# Fitting an antibody to a PaaI family thioesterase

A glutamate sits in a loop of the PaaI family thioesterase from Vibrio aestuarianus, offering a binder a negative charge, a side chain to pack against and a backbone to hydrogen-bond with. The antibody Fv that began this design run reached it with both chains. Nothing here was made or tested in a lab: structures and binding outcomes alike were computed.

Target sequence: MTAQIVATEKMQGYRGVMQGGLISTLHDSAMTHCLFAKDIHAMTAELTVRYLSPVPLYQSLTVETTLIKQKRTIYYLDSSIFCGEQCLSTATAKFMCQGNNEYFKK

Starting design: VH: QVQLVQSGAEVKKPGSSVKVSCKASGGTYDVFYFSWVRQAPGQGLEWMGRIIDRTLITNYAQKFQGRVTITADKSTSTAYMELSSLRSEDTAVYYCARLERTDDPDEKNREYWGQGTLVTVSS VL: DIQMTQSPSSVSASVGDRVTITCRASQGVSNLLAWYQQTPGKAPKLLIYAASTLQSGVPSRFSGSGSGTDFTLTISSLQPEDFATYYCQQYGSSPATFGPGTKVDIK

Modelled complex:
Amino acid sequence: MTAQIVATEKMQGYRGVMQGGLISTLHDSAMTHCLFAKDIHAMTAELTVRYLSPVPLYQSLTVETTLIKQKRTIYYLDSSIFCGEQCLSTATAKFMCQGNNEYFKK
Amino acid sequence: QVQLVQSGAEVKKPGSSVKVSCKASGGTYDVFYFSWVRQAPGQGLEWMGRIIDRTLITNYAQKFQGRVTITADKSTSTAYMELSSLRSEDTAVYYCARLERTDDPDEKNREYWGQGTLVTVSS
Amino acid sequence: DIQMTQSPSSVSASVGDRVTITCRASQGVSNLLAWYQQTPGKAPKLLIYAASTLQSGVPSRFSGSGSGTDFTLTISSLQPEDFATYYCQQYGSSPATFGPGTKVDIK
């Protein structure tokens, strides 16, 4: 799955760059959407993010996400954020599913 | 020290395919980017595409979209580039390059190149 | 795709000369610009990335500057091993693209 975004000043951490927490949110959101597109309803259980380069504001970013494998109710995903052909950040995650709506029962 | 060793030169007929290998030896697990670049005789460099080693997600230059396939095999530390429907203008030296990225602020990025593989397409 | 141009296409120079090569992108690429050196029969060698950052092991006589669309590679005092072809490459937009090259020949 690939998504395009343009970062704005509301996303700024240090001058001219995106805040690290928002970078993590971009990864998590893209992974969640990747699973939704496959009709998989799972919640983030673990997210590990590497910050390789500052993520600039006012430039188009590409978020590339892949479902790597599934083991029972655990889904493993990887994600990368690019500006052009420069990889700025990577992430790995585990998402967990508890069957139908068991996790959301009252 | 990473070394990239490519497969040997090939002579191909128009309409056929070629698959060039690029084996990495040494180096770290932090490889995020293998790219392929070609150079026709007497001409400049041309970027063809790249693969992210960890995710195997590819991106290709528009010119090669539909004809190029870049793959990687993590167990052998080898990247591959396959070009189909070969024409005489595909005669070139094909290079692989590996970009190593780091999250250590005291380290610089590393870039390594293979020796190149001559592919000659003639009838 | 982003079109890259280089100027001059070739230059004749003597050992000790200052050589300046320019590179222009058709659209802004921030500072995501690399410079490569290539001698005949060999793979390209990365000299500079991020417009001005010297790659490890590259002599300090090489320097880069610029951002956006206009970039410059400078060799402050040309050495015998510097006679080669120099390429810029933008990687601020996908696909990455190379300039056509600048050949630096002995005068």
């Amino acid at each position: 799955m690939t998504a395009q975004i343009v970062a704005t000043e509301k996303m700024q951490g240090y001058r001219g760059v995106m805040q690290g927490g928002l970078i993590s949110t971009l990864h998590d959101s893209a992974m969640t959407h990747c699973l939704f597109a496959k009709d998989i309803h799972a919640m983030t259980a673990e997210l590990t993010v590497r910050y390789l380069s500052p993520v600039p504001l006012y430039q188009s970013l590409t978020v590339e996400t892949t479902l790597i494998k599934q083991k029972r109710t655990i889904y493993y995903l990887d994600s990368s954020i690019f500006c052009g052909e420069q990889c700025l950040s990577t992430a790995t995650a585990k998402f967990m599913c508890q069957g139908n709506n068991e996790y959301f029962k009252k | 020290q990473v070394q990239l060793v490519q497969s040997g030169a090939e002579v191909k007929k128009p309409g056929s395919s070629v698959k060039v290998s690029c084996k990495a030896s040494g180096g770290t697990y932090d490889v995020f980017y293998f790219s392929w670049v070609r150079q026709a005789p007497g001409q400049g460099l041309e970027w063809m595409g790249r693969i992210i080693d960890r995710t195997l997600i590819t991106n290709y230059a528009q010119k090669f979209q539909g004809r190029v396939t870049i793959t990687a095999d993590k167990s052998t530390s080898t990247a591959y580039m396959e070009l189909s429907s070969l024409r005489s203008e595909d005669t070139a030296v094909y290079y692989c390059a590996r970009l190593e990225r780091t999250d250590d602020p005291d380290e610089k990025n590393r870039e390594y190149w293979g020796q190149g593989t001559l592919v000659t397409v003639s009838s | 795709d982003i079109q890259m141009t280089q100027s001059p296409s070739s230059v004749s120079a003597s050992v000790g000369d200052r050589v300046t090569i320019t590179c222009r992108a058709s659209q802004g690429v921030s500072n995501l610009l690399a410079w490569y050196q290539q001698t005949p029969g060999k793979a390209p060698k990365l000299l500079i990335y991020a417009a001005s950052t010297l790659q490890s092991g590259v002599p300090s006589r090489f320097s880069g500057s610029g951002s956006g669309t206009d970039f410059t590679l400078t060799i402050s005092s040309l050495q015998p091993e510097d006679f080669a072809t120099y390429y810029c490459q933008q990687y601020g937009s996908s696909p990455a693209t190379f300039g056509p090259g600048t050949k630096v020949d002995i005068k």

Antibody residues carry H: for the heavy chain or L: for the light chain, and residues without a prefix belong to the target. Numbering runs sequentially along each chain.

That glutamate, Glu85, started out salt-bridged to H:Arg50, hydrogen-bonded to H:Asn59 and L:Ser94, and resting against H:Trp47. Nearby strands presented the hydrophobic Phe82 and the charged Arg50, Glu64 and Asp78. Each trial made substitutions in the running best, initially the starting design.

## Trial 1: H:D30R + H:R54S

Benchmarked against the running best, this variant ranked far lower for predicted binding. H:Asp30 in CDR-H1 had formed a salt bridge with Arg50, as had H:Arg54 in CDR-H2 with Asp78. The variant could not be placed reliably on the target. Putting a positive charge near Arg50 while taking away Asp78's partner probably spoiled the charge match.

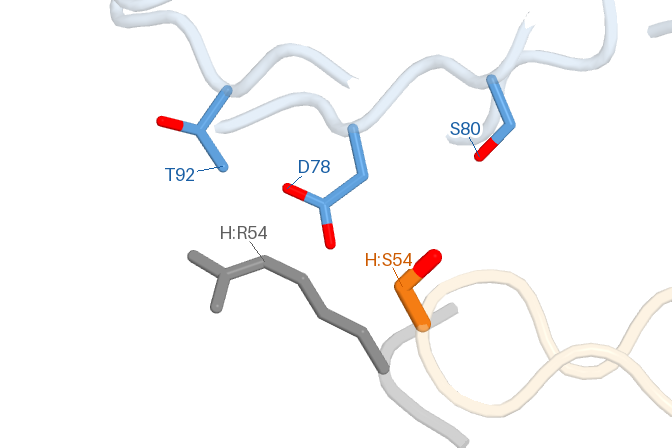
H:R54S near Asp78, Ser80 and Thr92, with the old side chain in gray, the new one in orange and target residues in blue. These views use one predicted model apiece and draw its polar contacts as dashes; the discussion ignores those that don't recur across predictions.

## Trial 2: L:S94N + L:A96F

Relative to the running best, these CDR-L3 substitutions made the antibody a poorer predicted binder. L:Ser94 had hydrogen-bonded to Glu85, which L:Ala96 only grazed. No dependable binding arrangement emerged, but the larger side chains may have crowded the glutamate.

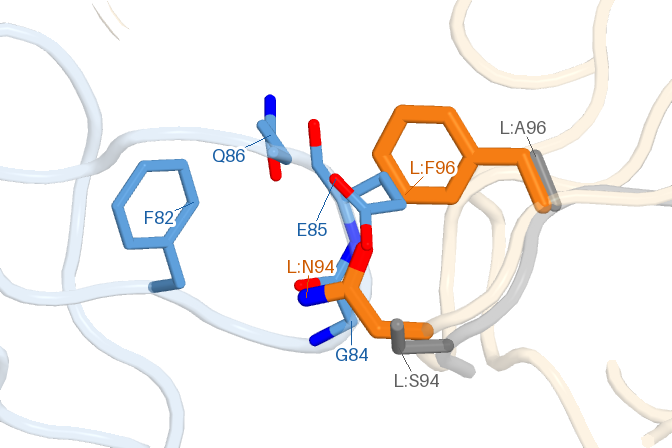
L:S94N + L:A96F laid onto the earlier design's pose, beside Gly84, Glu85 and Gln86.

## Trial 3: H:I52F + L:Y91E + L:S94Y

The affinity prediction for this trio was a steep decline. H:Ile52 had rested against Phe82, L:Tyr91 against Gln86 and L:Ser94 against Glu85. The new contacts were uncertain, though an added negative charge and a bulky ring both seemed ill suited to the space around Glu85.

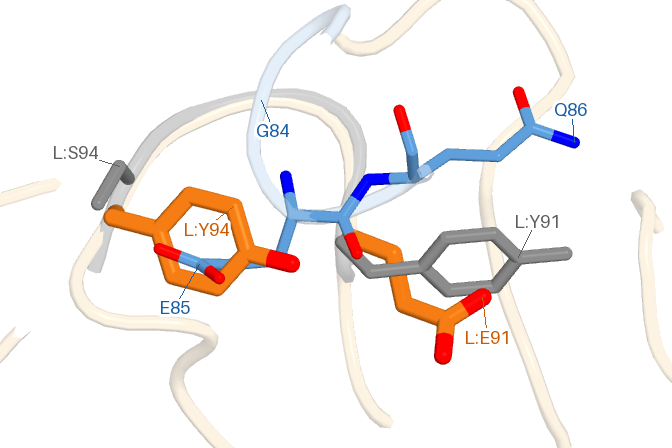
L:Y91E + L:S94Y overlaid on the earlier pose, with Gly84, Glu85 and Gln86.

## Trial 4: H:V31W + H:D53N + H:R101Y

Together, these substitutions improved predicted affinity, and the variant became the running best. H:Val31 had lacked a steady partner, whereas H:Trp31 reached Arg50, Thr90 and Thr92. In CDR-H3, H:Tyr101 gave up the arginine's hydrogen bonds to Ser53 and the Cys87 backbone, but extended its packing from Leu52 to Cys87 and Thr90. H:Asn53, like the aspartate before it, made no lasting contact.

Broader aromatic packing may have outweighed the loss of H:Asp30's salt bridge, though no single substitution could take the credit.

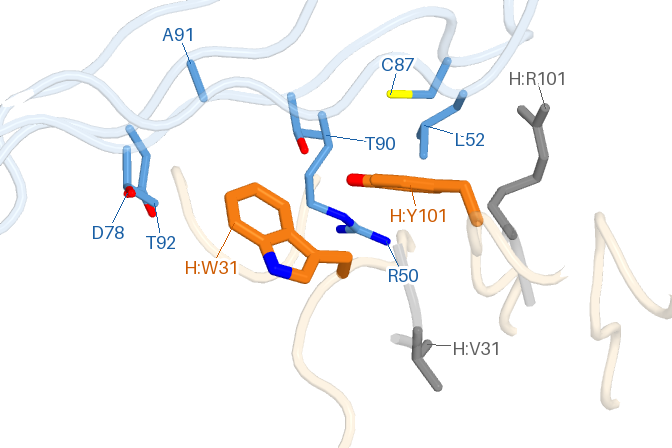
H:R101Y + H:V31W beside Arg50, Leu52, Cys87, Thr90 and Thr92.

## Trial 5: H:F34Y + L:L32Y

This pair was a predicted winner for binding and was carried forward. In CDR-L1, L:Tyr32 lay against Cys83 and Gln86 just as the leucine had, while neither H:Phe34 nor H:Tyr34 steadily touched the target. Elsewhere, H:Arg50 gained packing with Glu85. Such similar contacts did little to explain the gain.

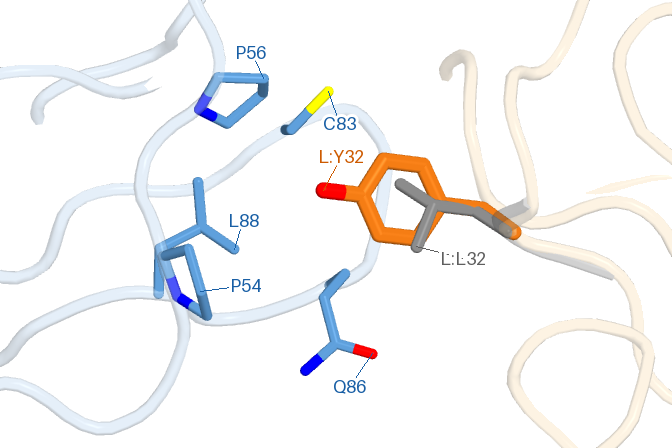
L:L32Y with Cys83, Gln86 and Leu88.

## Trial 6: H:Y33L + L:Y91I

Predicted binding was about flat for this pair, so the running best stood. H:Leu33 lost the tyrosine's contact with Phe82 and its hydrogen bond to the Glu85 backbone. L:Ile91 kept the backbone pairing with Glu85 and extended it to Gln86, and H:Asp30 regained its salt bridge. Gains and losses plausibly cancelled.

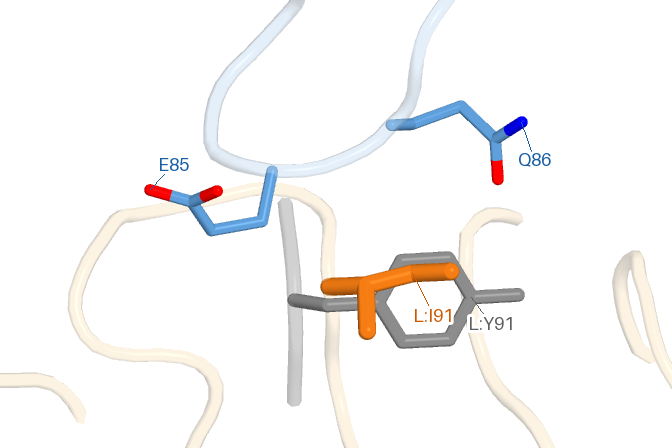
L:Y91I next to Glu85 and Gln86.

## Trial 7: H:T55F + H:Y101G + L:G92A

Against the running best, this variant ranked far lower for computed binding. H:Tyr101 had covered Leu52, Cys87 and Thr90, H:Thr55 had touched Thr66, and L:Gly92 had skimmed Cys83 and Gly84. There was no trustworthy model of the new complex. Glycine removed a packing surface and may have loosened CDR-H3, while phenylalanine may have been too large beside Thr66.

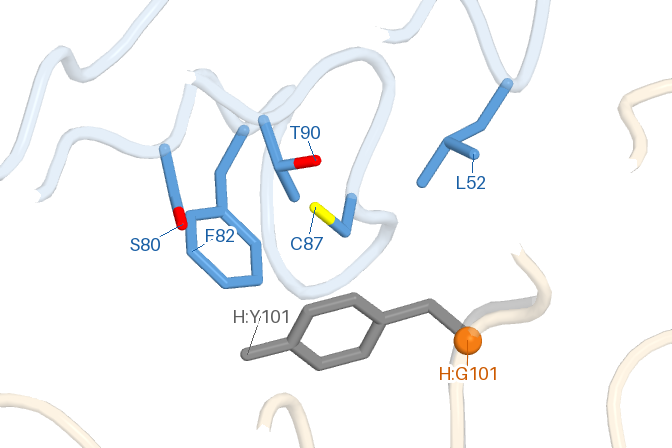
H:Y101G laid onto the earlier pose, near Leu52, Cys87 and Thr90.

## Trial 8: H:W31V + H:Y33V + H:T58P

These substitutions made the antibody a better predicted binder, and all were kept. The restored H:Val31 touched Leu52 and Thr90, where the tryptophan had most recently met Asp78, Thr90 and Thr92. H:Val33 lost the tyrosine's contacts, and H:Pro58, like the threonine, had no steady ones.

Meanwhile, H:Asp30 recovered its salt bridge to Arg50, and H:Arg50 settled against Phe82. Smaller side chains may have let their neighbours sit better, or proline may have stiffened CDR-H2.

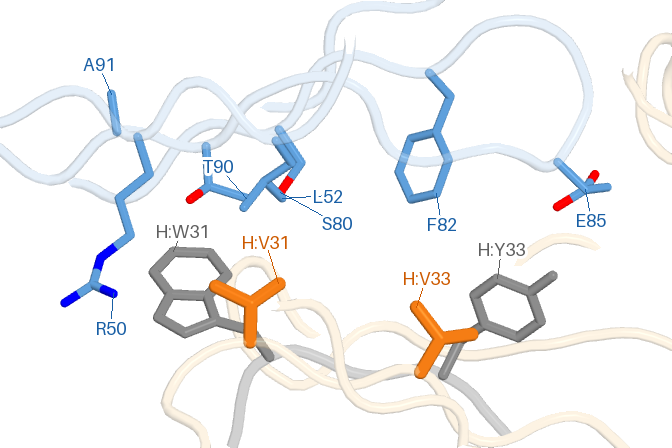
H:W31V + H:Y33V with Arg50, Leu52, Phe82, Glu85 and Thr90.

## Trial 9: H:Y101D + L:A96L

The affinity forecast for this pair was a large drop from the running best. H:Tyr101 had lain against Leu52 and Cys87, hydrogen-bonding to the latter's backbone, and L:Ala96 had nestled against Glu85. The variant's placement was unresolved. Aspartate was probably a poor match for the hydrophobic patch, and leucine may have crowded Glu85.

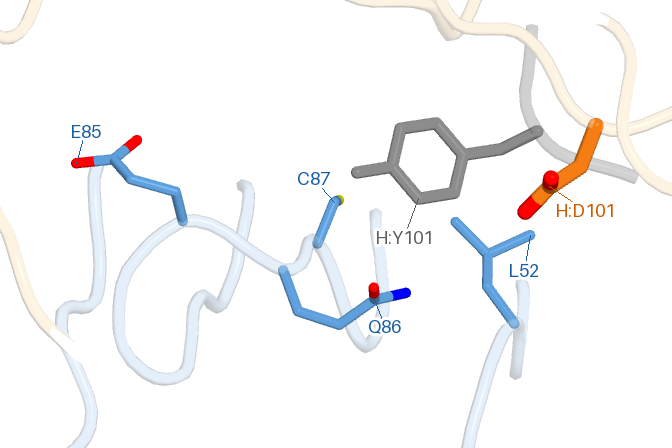
H:Y101D superimposed on the earlier pose, beside Leu52, Gln86 and Cys87.

## Trial 10: H:R50Y + H:I52L + H:I57K

This CDR-H2 combination sharply weakened predicted affinity. H:Arg50 had bridged Glu64 and Glu85, with H:Ile52 against Phe82 and Cys87, and H:Ile57 against Glu64. Losing the positive charge between the glutamates was a likely cause, but the substitutions came together and gave no reliable structure to inspect.

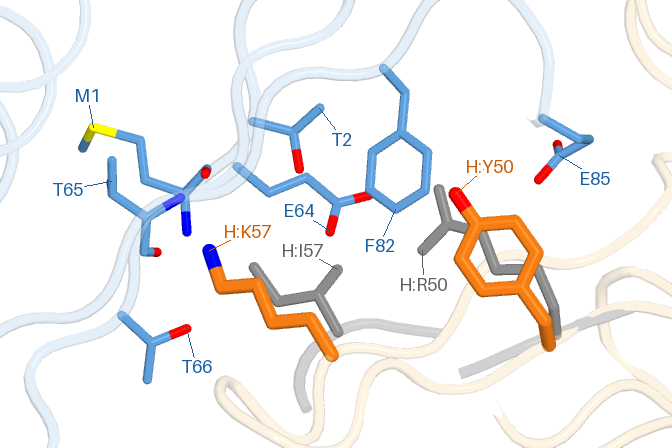
H:R50Y + H:I57K laid onto the earlier pose, with Glu64, Phe82 and Glu85.

## Trial 11: H:I52F + H:N109D + L:Y32L

This trio was a predicted loser by a wide margin. H:Phe52 kept the contacts with Phe82 and Cys87 and added Ser80, L:Leu32 retained the tyrosine's partners, and H:Asp109 brushed Gln86, where the asparagine had made no steady contact. However, H:Arg54 ended up near the like-charged Arg50, and H:Thr55 lost its backbone hydrogen bond to Thr66. The larger ring may have displaced CDR-H2.

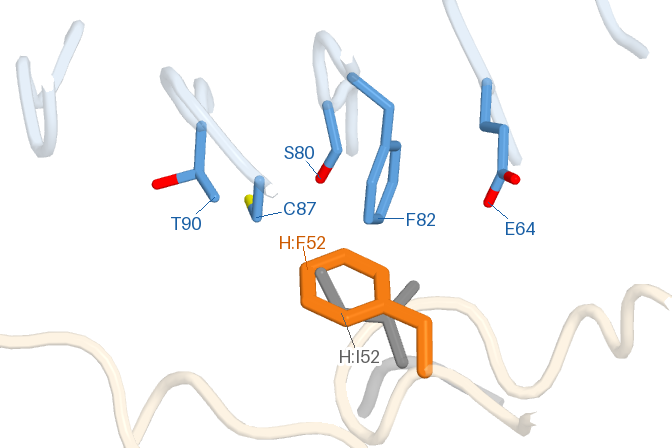
H:I52F among Ser80, Phe82 and Cys87.

## Trial 12: H:Y101V + H:T102V

With these CDR-H3 substitutions, predicted binding was down. H:Val101 still met Leu52 but lost the packing and hydrogen bond at Cys87. H:Val102 only skimmed Leu52, as the threonine had. Valine was hydrophobic enough, it seemed, but too short to span Leu52 and Cys87.

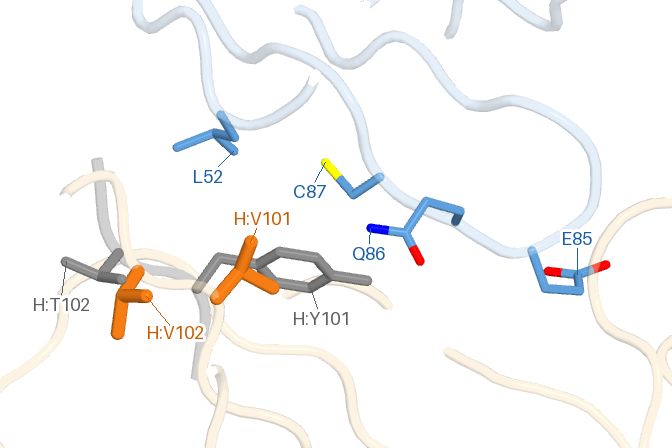
H:Y101V + H:T102V near Leu52, Gln86 and Cys87.

## Trial 13: H:T102P + L:S94D

Compared with the running best, this variant ranked far lower for predicted binding. L:Ser94 had hydrogen-bonded to Glu85, while H:Thr102 had hardly touched Leu52. The new geometry was uncertain, but aspartate would be expected to repel Glu85, and proline could have distorted CDR-H3.

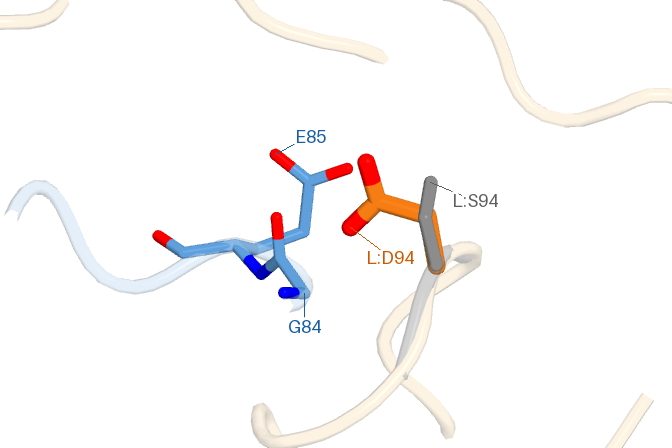
L:S94D overlaid on the earlier pose, beside Gly84 and Glu85.

## Trial 14: H:R54N + H:Y101W + L:S93L

These substitutions gave a roughly equivalent predicted binder and were not kept. H:Asn54 traded the Asp78 salt bridge for hydrogen bonds to Ser80 and the Ser79 backbone. H:Trp101 lost the tyrosine's hydrogen bond but covered Leu52, Gln86 and Cys87, and L:Leu93 grazed Gly84 as the serine had. Alternative polar contacts and another large ring apparently sufficed.

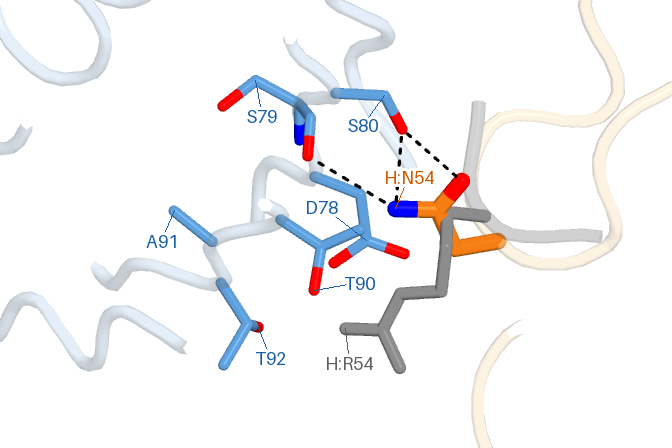
H:R54N with Asp78, Ser79 and Ser80.

## Trial 15: H:I52F + L:Y32L

The affinity prediction for this pair was a decline. H:Phe52 again added Ser80 to the isoleucine's contacts, and L:Leu32 stayed against Cys83 and Gln86. H:Arg54 again approached Arg50, while H:Arg50 lost touch with Phe82, consistent with crowding in CDR-H2. Trial 11 differed only by H:N109D and fell further, suggesting that the aspartate carried its own cost.

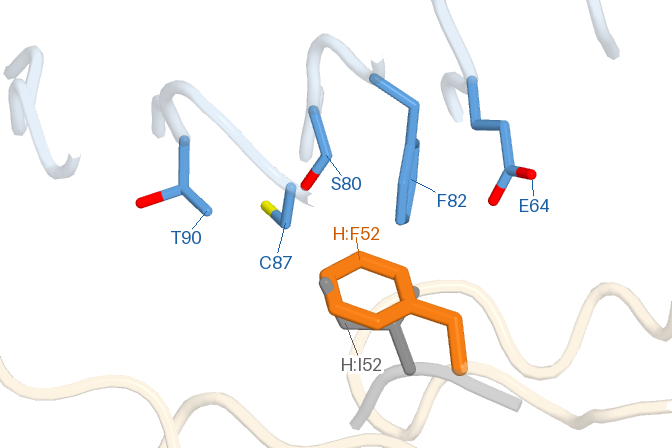
H:I52F beside Glu64, Ser80, Phe82 and Cys87.

## Trial 16: H:I52D + L:G92S

This pair improved predicted affinity and became part of the running best. H:Asp52 gave up the isoleucine's contact with Cys87 but stayed against Phe82 and hydrogen-bonded to Ser80. H:Arg54 gained hydrogen bonds to Ser80 and the Ser79 backbone. L:Ser92 turned the glycine's glancing contact into a backbone pairing with Gly84.

The added hydrogen bonding probably outweighed placing an aspartate near Glu64, though either substitution could have driven the gain.

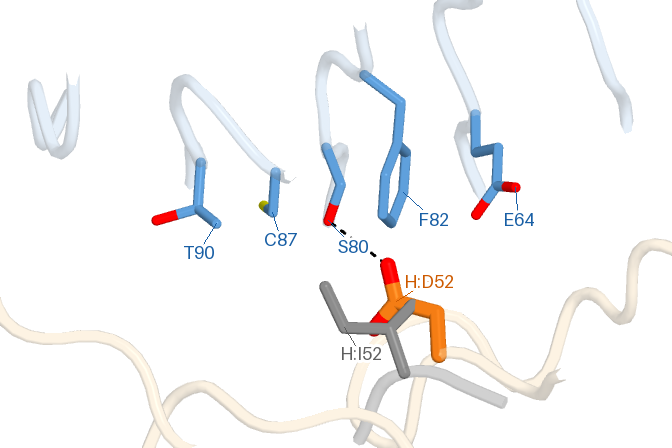
H:I52D with Glu64, Ser80 and Phe82.

## Trial 17: H:D30I + H:T55Q

This pair lost heavily on predicted binding and was set aside. H:Asp30 had been salt-bridged to Arg50, while H:Thr55 had hydrogen-bonded to Glu64 and made a backbone hydrogen bond with Thr66. No convincing complex emerged. Isoleucine could not supply the charge, and glutamine was perhaps too long for the threonine's niche.

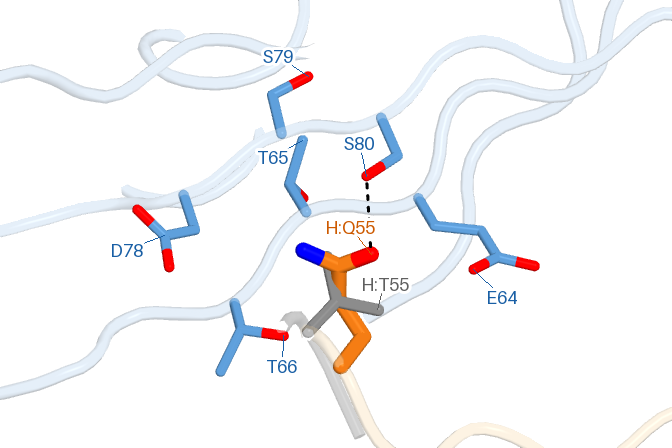
H:T55Q near Glu64, Thr66 and Ser79.

## The final design

The best design overall came from trial 16 and ranked far above the start for predicted binding. It carried H:Y33V + H:F34Y + H:I52D + H:D53N + H:T58P + H:R101Y + L:L32Y + L:G92S.

Final design: VH: QVQLVQSGAEVKKPGSSVKVSCKASGGTYDVFVYSWVRQAPGQGLEWMGRIDNRTLIPNYAQKFQGRVTITADKSTSTAYMELSSLRSEDTAVYYCARLEYTDDPDEKNREYWGQGTLVTVSS VL: DIQMTQSPSSVSASVGDRVTITCRASQGVSNYLAWYQQTPGKAPKLLIYAASTLQSGVPSRFSGSGSGTDFTLTISSLQPEDFATYYCQQYSSSPATFGPGTKVDIK

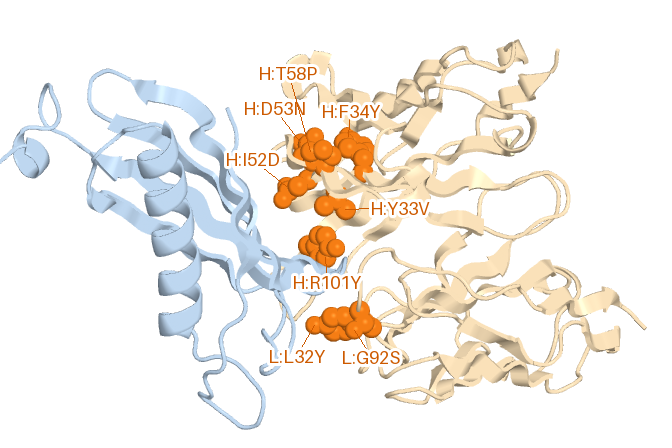
The whole final complex, with the target in pale blue, the binder in pale orange and side chains that differ from the start as orange spheres.

## What this target wants from a binder

The predictions favored a snug, polar fit around Glu85: H:Arg50 bridging it to Glu64, H:Asn59 and L:Ser94 supplying hydrogen bonds, and H:Trp47 and the small L:Ala96 alongside. L:Tyr91 and L:Ser92 held the same loop through their backbones, and L:Tyr32 covered Cys83 and Gln86.

Across Leu52 and Cys87, they favored a large aromatic such as H:Tyr101, with tryptophan tolerated. Along the strands, they favored the acidic H:Asp30 and H:Asp103 facing Arg50, and compact hydrogen-bonding side chains at H:Asp52 and H:Thr55. H:Arg54 paired with Asp78, although a variant with asparagine there held level.

Designs fared worse in the predictions when they added bulk or negative charge beside Glu85, replaced H:Arg50 or H:Asp30, swapped H:Tyr101 for something small, or put larger side chains at heavy-chain positions 52 and 55. Because the substitutions came in groups, these preferences remain inferences, best supported where several trials agreed.